# Reading a nanobody interface on a UrcA family protein

A proline, the one amino acid whose side chain loops back onto its own backbone, sits in a helix on the surface of our target, a UrcA family protein from Burkholderiales. Around it lie hydrophobic side chains, a strand and an acidic loop. Our binder for this site is a nanobody. Every structure we discuss is a prediction, and every outcome comes from scoring those predicted interfaces, so nothing here is measured.

Here is the target: MEAVSVQYMKIKSGLVWAGLWWALVPHANAVIGPYPTIRVKELPDPLRSVWVELKPEMTPMSHCAVAFDSHTDGEKMLIRCSIHIKMSAEGERRAMRYCEEKRAEKNIKAPCRLVQE

And here is the starting nanobody: QVQLQESGGGLVQAGGSLRLSCAASGSISKSDDMGWYRQAPGKEREFVAAINFVDQAKYADSVKGRFTISRDNAKNTVYLQMNSLKPEDTAVYYCAVGSGFRLRGAYWGQGTQVTVSS

Here is the predicted structure of the unmutated complex.
């Protein structure tokens, strides 16, 4: 949503910069924890199958994030995982970042959530 | 009831590139996974690459860094970009649609010949 203050006037001795400051604040996706979660058993069947297939390649520091707008349409689902991470908190942050980047690309409306067993 | 049509094979010199395509039709699901196997004369069919419905890819070690798999879900088509081709890549390449990176329960195409001359 574009949020621009409606009271911008060109003023000769400018407080204009004050109005422009907050109008120029970039939108940021919140990829900083704590993160929302979802249980493996709550995943759509196709996503749960992907998670099960990836699980043997993960370590305790690996994390996966998912987003989906459908339980049946694979076009409206995604999962992204962090692997080879030495700290669990970094693994969570990367999984969420990868997921949110892909979610934007696929135009999925539901937010990414970390998968918990 | 899935039909697969491969295209893009041919003769190429070592170091060259080819792009294979495989269009799927019939009772294909947007949750299906797609990939490529190959078979050289006198050898067993071997895995090359697969891409799942969430765009994660796996590659055989022998092709990592040289081959790239991708898919276009709107066209139900999977692609294999093959760069830095070697004579050892000579084979019939088969498209498959199935489940998981192993493409379980796969429907198979008829294959397309790739020949890499030295």
């Amino acid at each position: 949503m574009e949020a621009v203050s409606v009271q911008y006037m060109k003023i000769k001795s400018g407080l204009v910069w004050a109005g422009l400051w907050w109008a120029l604040v970039p939108h940021a996706n919140a990829v900083i924890g704590p993160y929302p979660t979802i249980r493996v058993k709550e995943l759509p069947d196709p996503l749960r199958s992907v998670w099960v297939e990836l699980k043997p390649e993960m370590t305790p520091m690996s994390h996966c994030a998912v987003a989906f707008d459908s339980h049946t349409d694979g076009e409206k689902m995604l999962i992204r995982c962090s692997i080879h991470i030495k700290m669990s908190a970094e693994g969570e942050r990367r999984a969420m970042r990868y997921c949110e980047e892909k979610r934007a690309e696929k135009n999925i409306k539901a937010p990414c959530r970390l998968v918990q067993e | 009831q899935v039909q697969l049509q491969e295209s893009g094979g041919g003769l190429v010199q070592a170091g060259g590139s080819l792009r294979l395509s495989c269009a799927a039709s019939g009772s294909i699901s947007k949750s299906d996974d797609m990939g490529w196997y190959r078979q050289a004369p006198g050898k067993e069919r071997e895995f090359v690459a697969a891409i799942n419905f969430v765009d994660q890819a796996k590659y055989a070690d022998s092709v990592k860094g040289r081959f790239t798999i991708s898919r276009d879900n709107a066209k139900n088509t999977v692609y294999l970009q093959m760069n830095s081709l070697k004579p050892e890549d000579t084979a019939v390449y088969y498209c498959a649609v199935g489940s998981g990176f192993r493409l379980r329960g796969a429907y198979w195409g008829q294959g397309t010949q790739v020949t890499v001359s030295s």

Numbering runs sequentially along each chain, with no antibody scheme. On the target, our proline is Pro46, and the helical part of the site also includes Val50, Glu53, Leu54, Glu57 and Lys102. The strand runs from Met77 to Arg80, and the loop from Thr72 to Glu75.

The nanobody's CDR1 lies against the loop and the proline. In CDR2, its Phe53 and Val54 cover hydrophobic surface, while Asp55 and Lys58 pair with the target's Lys102 and Glu57. Phe101 of CDR3 meets the target's Glu53. All mutations are in the nanobody, and we compare each variant with its parent, the best design up to that point.

## 1. V54I

We begin with V54I in CDR2, and the modelled interaction gets much weaker. In the parent, Val54 nestles against the target's Val50, Leu78 and Ile79, and its backbone hydrogen-bonds to Arg80. Isoleucine is just one carbon larger, yet the variant cannot be placed reliably on the target. The space between helix and strand may be too tight for it. We keep the starting design.

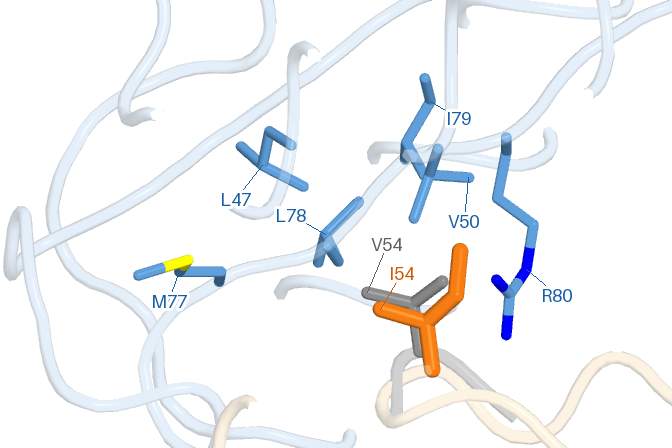
V54I near the target's Val50, Leu78, Ile79 and Arg80, with the old side chain in gray, the new one in orange and target residues in blue. Throughout, dashed lines are the polar contacts of just the one model drawn; the text follows the consensus of the predictions, so the two can differ.

## 2. K30T

K30T, in CDR1, is predicted to boost binding greatly. Lys30 only leans on the target's Glu75. Threonine still touches that residue, but it also hydrogen-bonds to Asp73 and to the backbone of Gly74, which it rests against. A short hydroxyl side chain seems well suited to a loop where glycine leaves the backbone exposed. This variant becomes the parent.

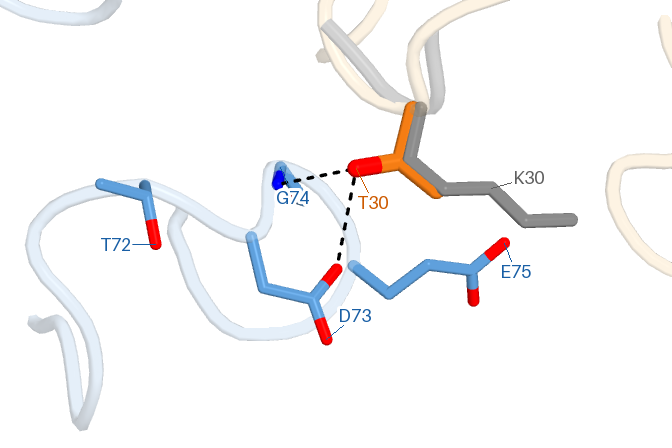
K30T beside the target loop from Thr72 to Glu75.

## 3. T30R, S31D and Q56L

Together, T30R, S31D and Q56L rank far worse. Arg30 gives up threonine's hydrogen bonds and retains only contact with the target's Glu75. Asp31 trades serine's contact with Pro46 for a hydrogen bond to the Gly74 backbone. In CDR2, Gln56 merely grazes the target, whereas Leu56 lies against Arg80.

Elsewhere, the nanobody's Phe101 gains the target's Leu54, and its Phe53 loses Leu47. The lost hydrogen bonds and an extra negative charge near an acidic loop are plausible costs, but we cannot separate them.

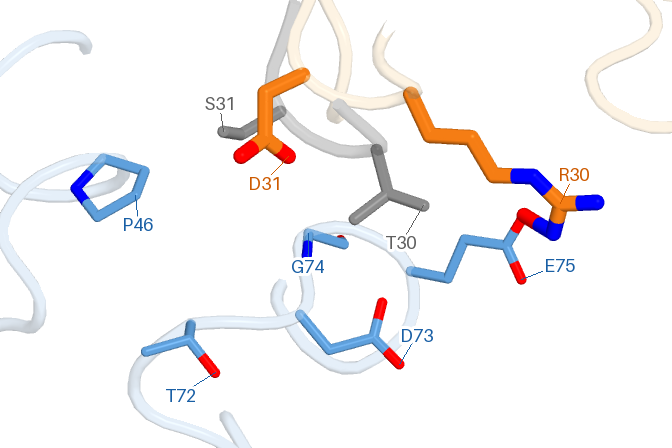
T30R and S31D with the target's Pro46, Asp73, Gly74 and Glu75.

## 4. S31N

With S31N, the ranking is essentially unchanged. Asparagine preserves serine's contact with the target's Pro46 and adds hydrogen bonds to the backbones of Thr72 and Gly74. The nanobody's Gln56 also finds the backbone of Ile79. Why is there no gain? Perhaps these bonds only repay the cost of taking polar groups out of water. The K30T design remains our parent.

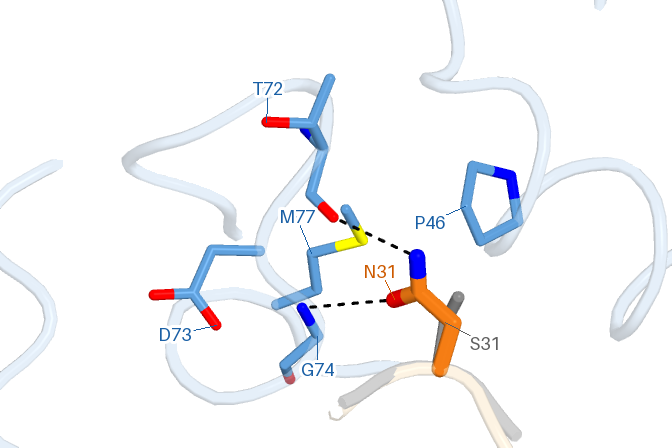
S31N with the target's Pro46, Thr72 and Gly74.

## 5. F53L, V54S and D55E

Changing CDR2 with F53L, V54S and D55E sharply diminishes predicted binding, and no dependable complex emerges. The parent's Phe53 spreads over the target's Pro46, Leu47, Val50, Gly74 and Met77, with Val54 alongside and Asp55 paired with Lys102. Leucine removes the ring, serine replaces a hydrophobic side chain with a polar one, and glutamate lengthens the acid. Reduced hydrophobic coverage is a reasonable suspect, though no single mutation can be blamed.

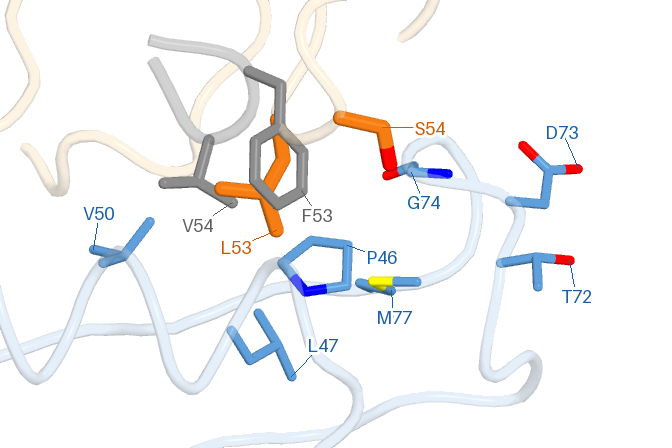
F53L and V54S with the target's Pro46, Leu47, Val50 and Met77.

## 6. G100N

Next comes G100N in CDR3, which is far inferior by the score. Glycine and asparagine both just brush the target's Glu53, so the local contacts explain little. The visible loss is in CDR2, where Asp55 no longer forms its salt bridge to the target's Lys102. Glycine may allow a loop shape that seats the whole nanobody more favorably. We keep it.

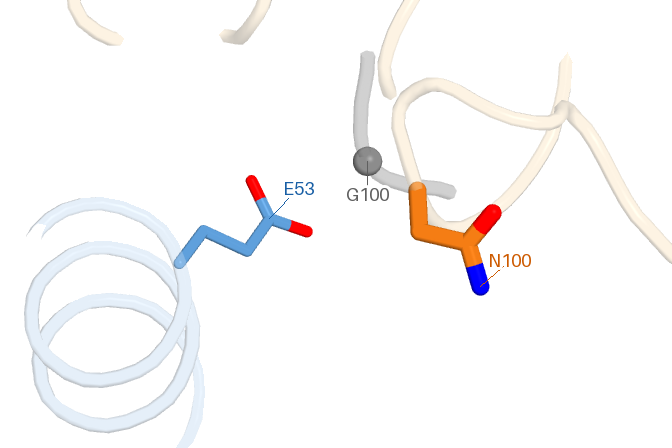
G100N next to the target's Glu53.

## 7. S31L, N52D and D55E

The combination of S31L, N52D and D55E ranks much worse. In the parent, Ser31 touches the target's Pro46, Asn52 skims Val50, and Asp55 pairs with Lys102. The variant has no convincing binding mode, so we have no new contacts to read. Leucine could crowd the proline, or aspartate could put a charge too near hydrophobic surface, but these are guesses.

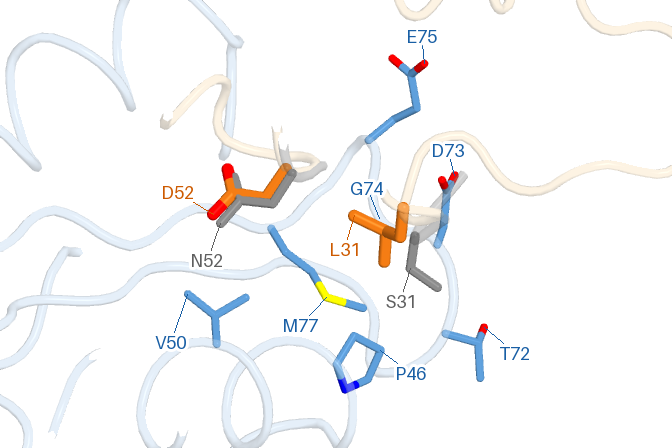
S31L and N52D, laid onto the parent's pose, with the target's Pro46, Val50 and Gly74.

## 8. N52M

Now N52M comes alone, and the modelled interaction weakens greatly. Asn52 of CDR2 hardly reaches the target's Val50, so a longer hydrophobic side chain might seem a natural fit. Yet the prediction fails to settle on a trustworthy complex. Asparagine may help shape its own loop, a role that contacts with the target would not reveal.

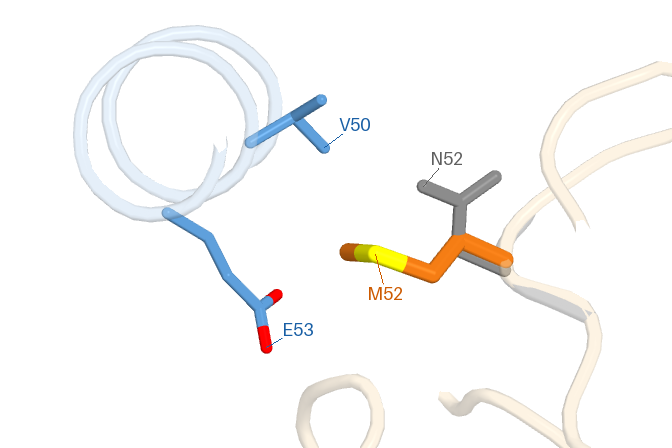
N52M, laid onto the parent's pose, near the target's Val50 and Glu53.

## 9. T30K, S31I and Q56I

The variant carrying T30K, S31I and Q56I is superior by the score. Lysine surrenders threonine's hydrogen bonds, but now lies along the target's Asp73 and Glu75 and forms a salt bridge with the latter. Ile31 presents a hydrophobic side chain to Pro46, where serine sat before. Ile56 settles against the target's Leu54, which glutamine only skirted. The nanobody's Phe101 reaches that leucine too, while its Phe53 loses Leu47.

Threonine far outranked lysine in a direct comparison, so the isoleucines probably compensate or change how lysine sits. We cannot divide the credit, and all three mutations pass into the new parent.

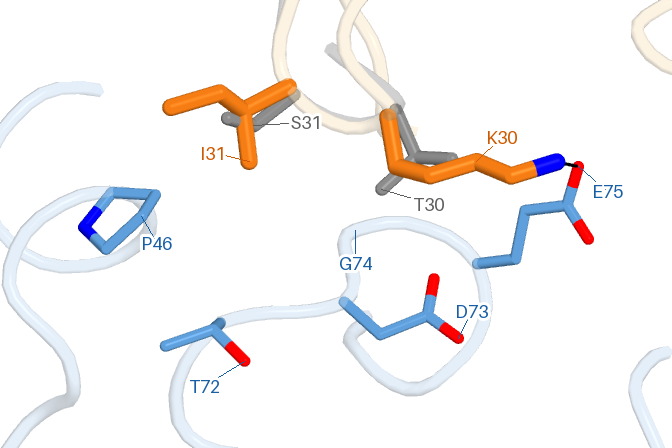
T30K and S31I with the target's Pro46, Asp73 and Glu75.

## 10. K30N, F53I and V54P

Introducing K30N, F53I and V54P is predicted to diminish binding severely, and the variant finds no credible position on the target. Asparagine lacks the charge with which Lys30 pairs with the target's Glu75. Isoleucine lacks the flat ring that covers Pro46, Val50, Gly74 and Met77. Proline restricts the backbone and removes its amide hydrogen, just where Val54 bonds to Arg80. Any of these could contribute.

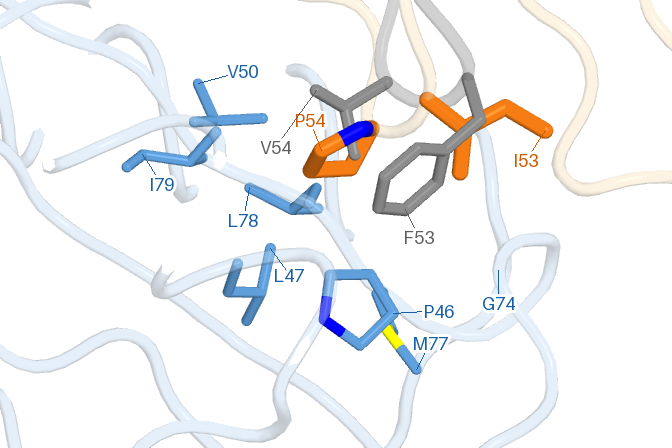
V54P and F53I with the target's Pro46, Val50, Met77, Leu78 and Ile79.

## 11. F53H and D55N

F53H with D55N makes the modelled interaction much weaker. Histidine keeps a ring, but offers a smaller, more polar one to the hydrophobic patch under Phe53. Asparagine keeps the shape of Asp55 without the charge that pairs with the target's Lys102. With no reliable complex to inspect, we can only infer that similar shapes are not enough here.

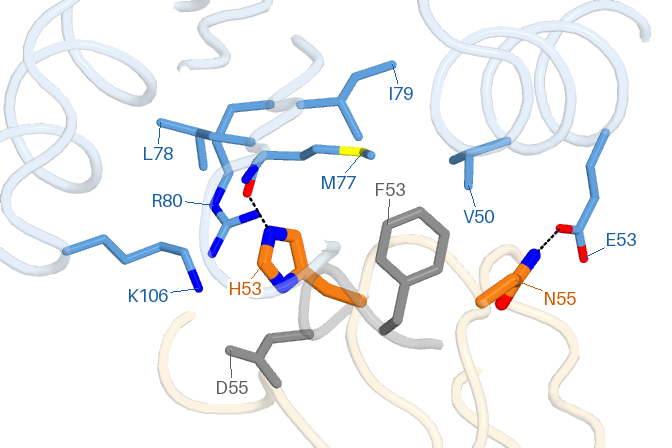
F53H and D55N with the target's Val50, Met77, Ile79 and Arg80.

## 12. I31T and F101L

Pairing I31T with F101L gives a variant that ranks far worse. Thr31 still touches the target's Pro46. Leu101 keeps both the backbone hydrogen bond to Glu53 and the side-chain contact with it, but falls short of Leu54, which phenylalanine reaches. The nanobody's Lys30 also loses its salt bridge to Glu75. Both mutations trim hydrophobic surface, which may loosen the fit, though their separate effects are unknown.

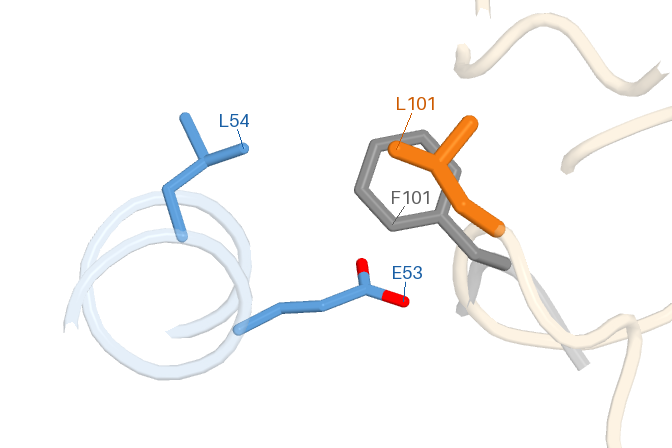
F101L beside the target's Glu53 and Leu54.

## 13. K30R, F53L and G100K

By the score, the variant with K30R, F53L and G100K is greatly inferior, and its placement is uncertain. Arginine preserves the positive charge facing the target's Glu75, and Lys100 could in principle pair with Glu53, which glycine scarcely touches. But the ring over Pro46 and Met77 is gone, as is the CDR3 glycine. Complementary charges do not appear to make up for that.

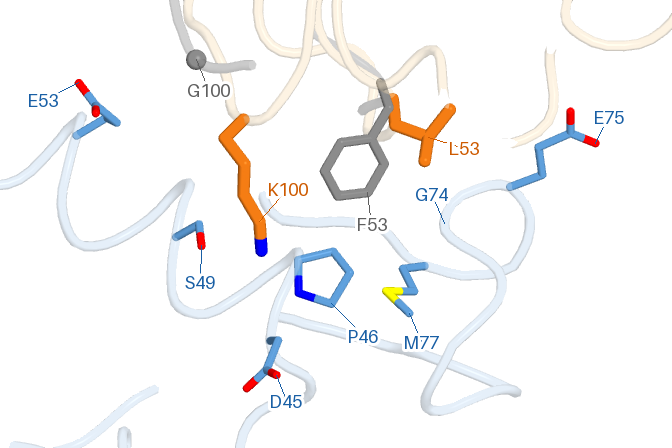
F53L and G100K with the target's Pro46, Glu53, Gly74 and Met77.

## 14. F53R and G100Q

With F53R and G100Q, predicted binding falls steeply, and again we get no dependable complex. Arginine brings a charge to a position that faces the target's Pro46, Val50 and Met77, where burying it would probably be costly. Glutamine replaces the glycine near Glu53, and replacing that glycine alone has already ranked poorly. Either mutation might be enough.

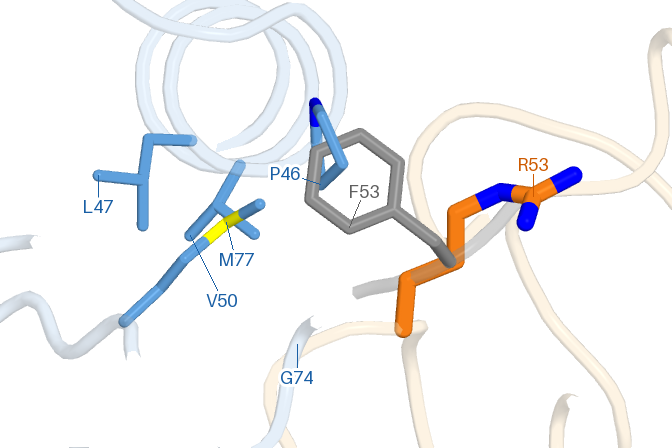
F53R with the target's Pro46, Leu47, Val50, Gly74 and Met77.

## 15. V54I

We return to V54I, now on the parent from variant 9, and it ranks far worse. This time there is a complex to examine. Ile54 still touches the target's Val50 and Ile79 and keeps the backbone hydrogen bond to Arg80, but loses valine's contact with Leu78. That small shift hardly explains so large a drop. Still, the same result in two backgrounds suggests a space closely fitted to valine.

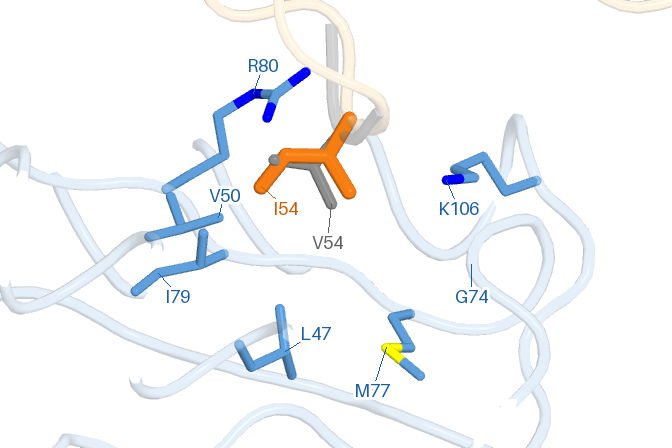
V54I with the target's Val50, Met77, Ile79 and Arg80.

## 16. K30S and D55E

When K30S and D55E come together, the modelled interaction gets stronger. Serine gives up lysine's salt bridge to the target's Glu75. In exchange, it sits against Gly74 and hydrogen-bonds to that residue's backbone and to Asp73, much as threonine did. Glu55 maintains the salt bridge to Lys102 with a longer side chain.

The resemblance to variant 2 makes serine a plausible source of the gain, but neither mutation is isolated. We also learn that glutamate can be accommodated, although it appeared in two poorly ranked combinations. Both mutations are carried forward.

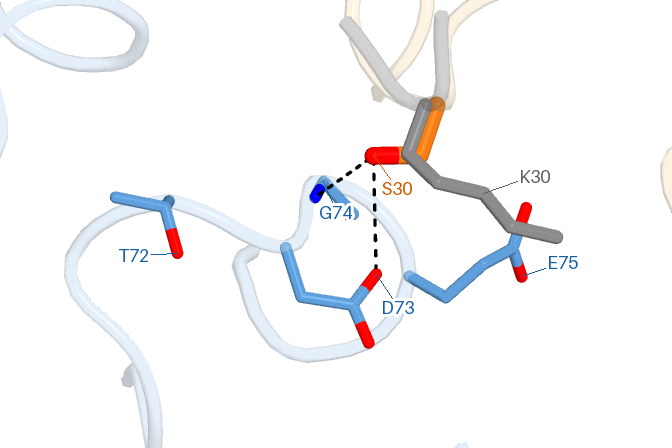
K30S beside the target's Asp73, Gly74 and Glu75.

## 17. E55Q

E55Q is predicted to diminish binding drastically. Glutamine is nearly the same size as glutamate, but it is neutral and cannot form the salt bridge to the target's Lys102. The variant has no reliable placement at all. Because this mutation comes alone, it is good evidence that the negative charge matters in the model. We keep Glu55.

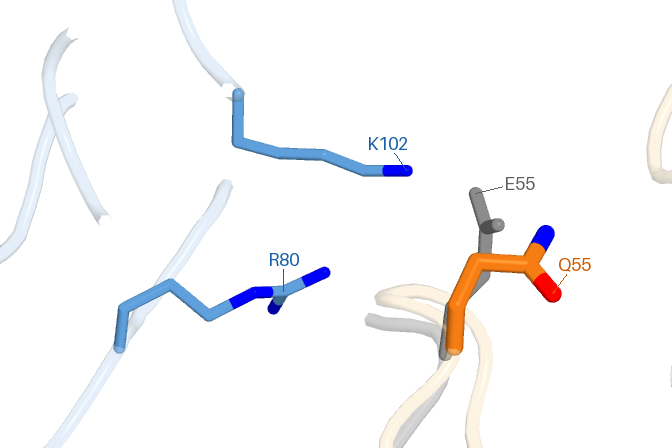
E55Q, laid onto the parent's pose, with the target's Arg80 and Lys102.

## What this target wants

The best design overall is variant 16: QVQLQESGGGLVQAGGSLRLSCAASGSISSIDDMGWYRQAPGKEREFVAAINFVEIAKYADSVKGRFTISRDNAKNTVYLQMNSLKPEDTAVYYCAVGSGFRLRGAYWGQGTQVTVSS

It differs from the start by K30S, S31I, D55E and Q56I, ranks far better, and has a confidently predicted interface.

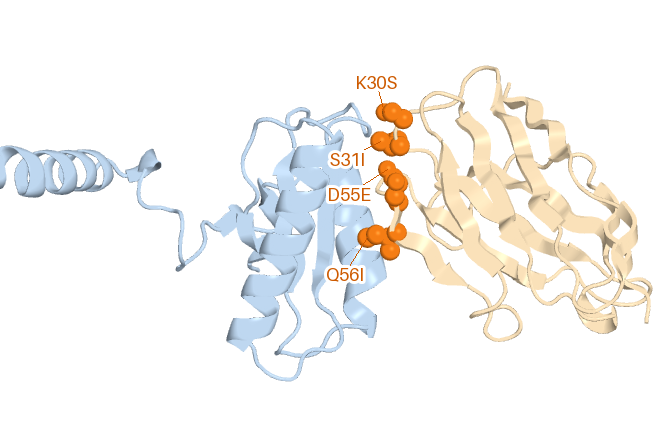
The final complex, with the target in pale blue, the nanobody in pale orange and the side chains that differ from the start as orange spheres.

The predictions favor a hydrophobic center built on the nanobody's CDR2. Phe53 covers the target's Pro46, Val50, Gly74 and Met77, and every variant lacking it ranks far worse, although it is never changed alone. Position 54 favors valine, fitted between helix and strand with its backbone bonded to Arg80. Around this center, the best design places Ile31 on the target's proline and both Ile56 and Phe101 on its Leu54.

At the edges, the models favor a small hydroxyl side chain at position 30, serine or threonine, bonded to the target's Asp73 and Gly74 backbone. Position 55 needs an acid, aspartate or glutamate, facing Lys102. The nanobody's Lys58 and Arg104 form salt bridges with the target's Glu57 and Glu53, and framework Asn73 hydrogen-bonds to Glu75, but no variant tests their importance.

The predictions argue against enlarging Val54, neutralizing position 55 or giving up the Phe53 ring. They also favor leaving Asn52 and Gly100 in place, since even residues that scarcely meet this target may help hold the nanobody's loops in position.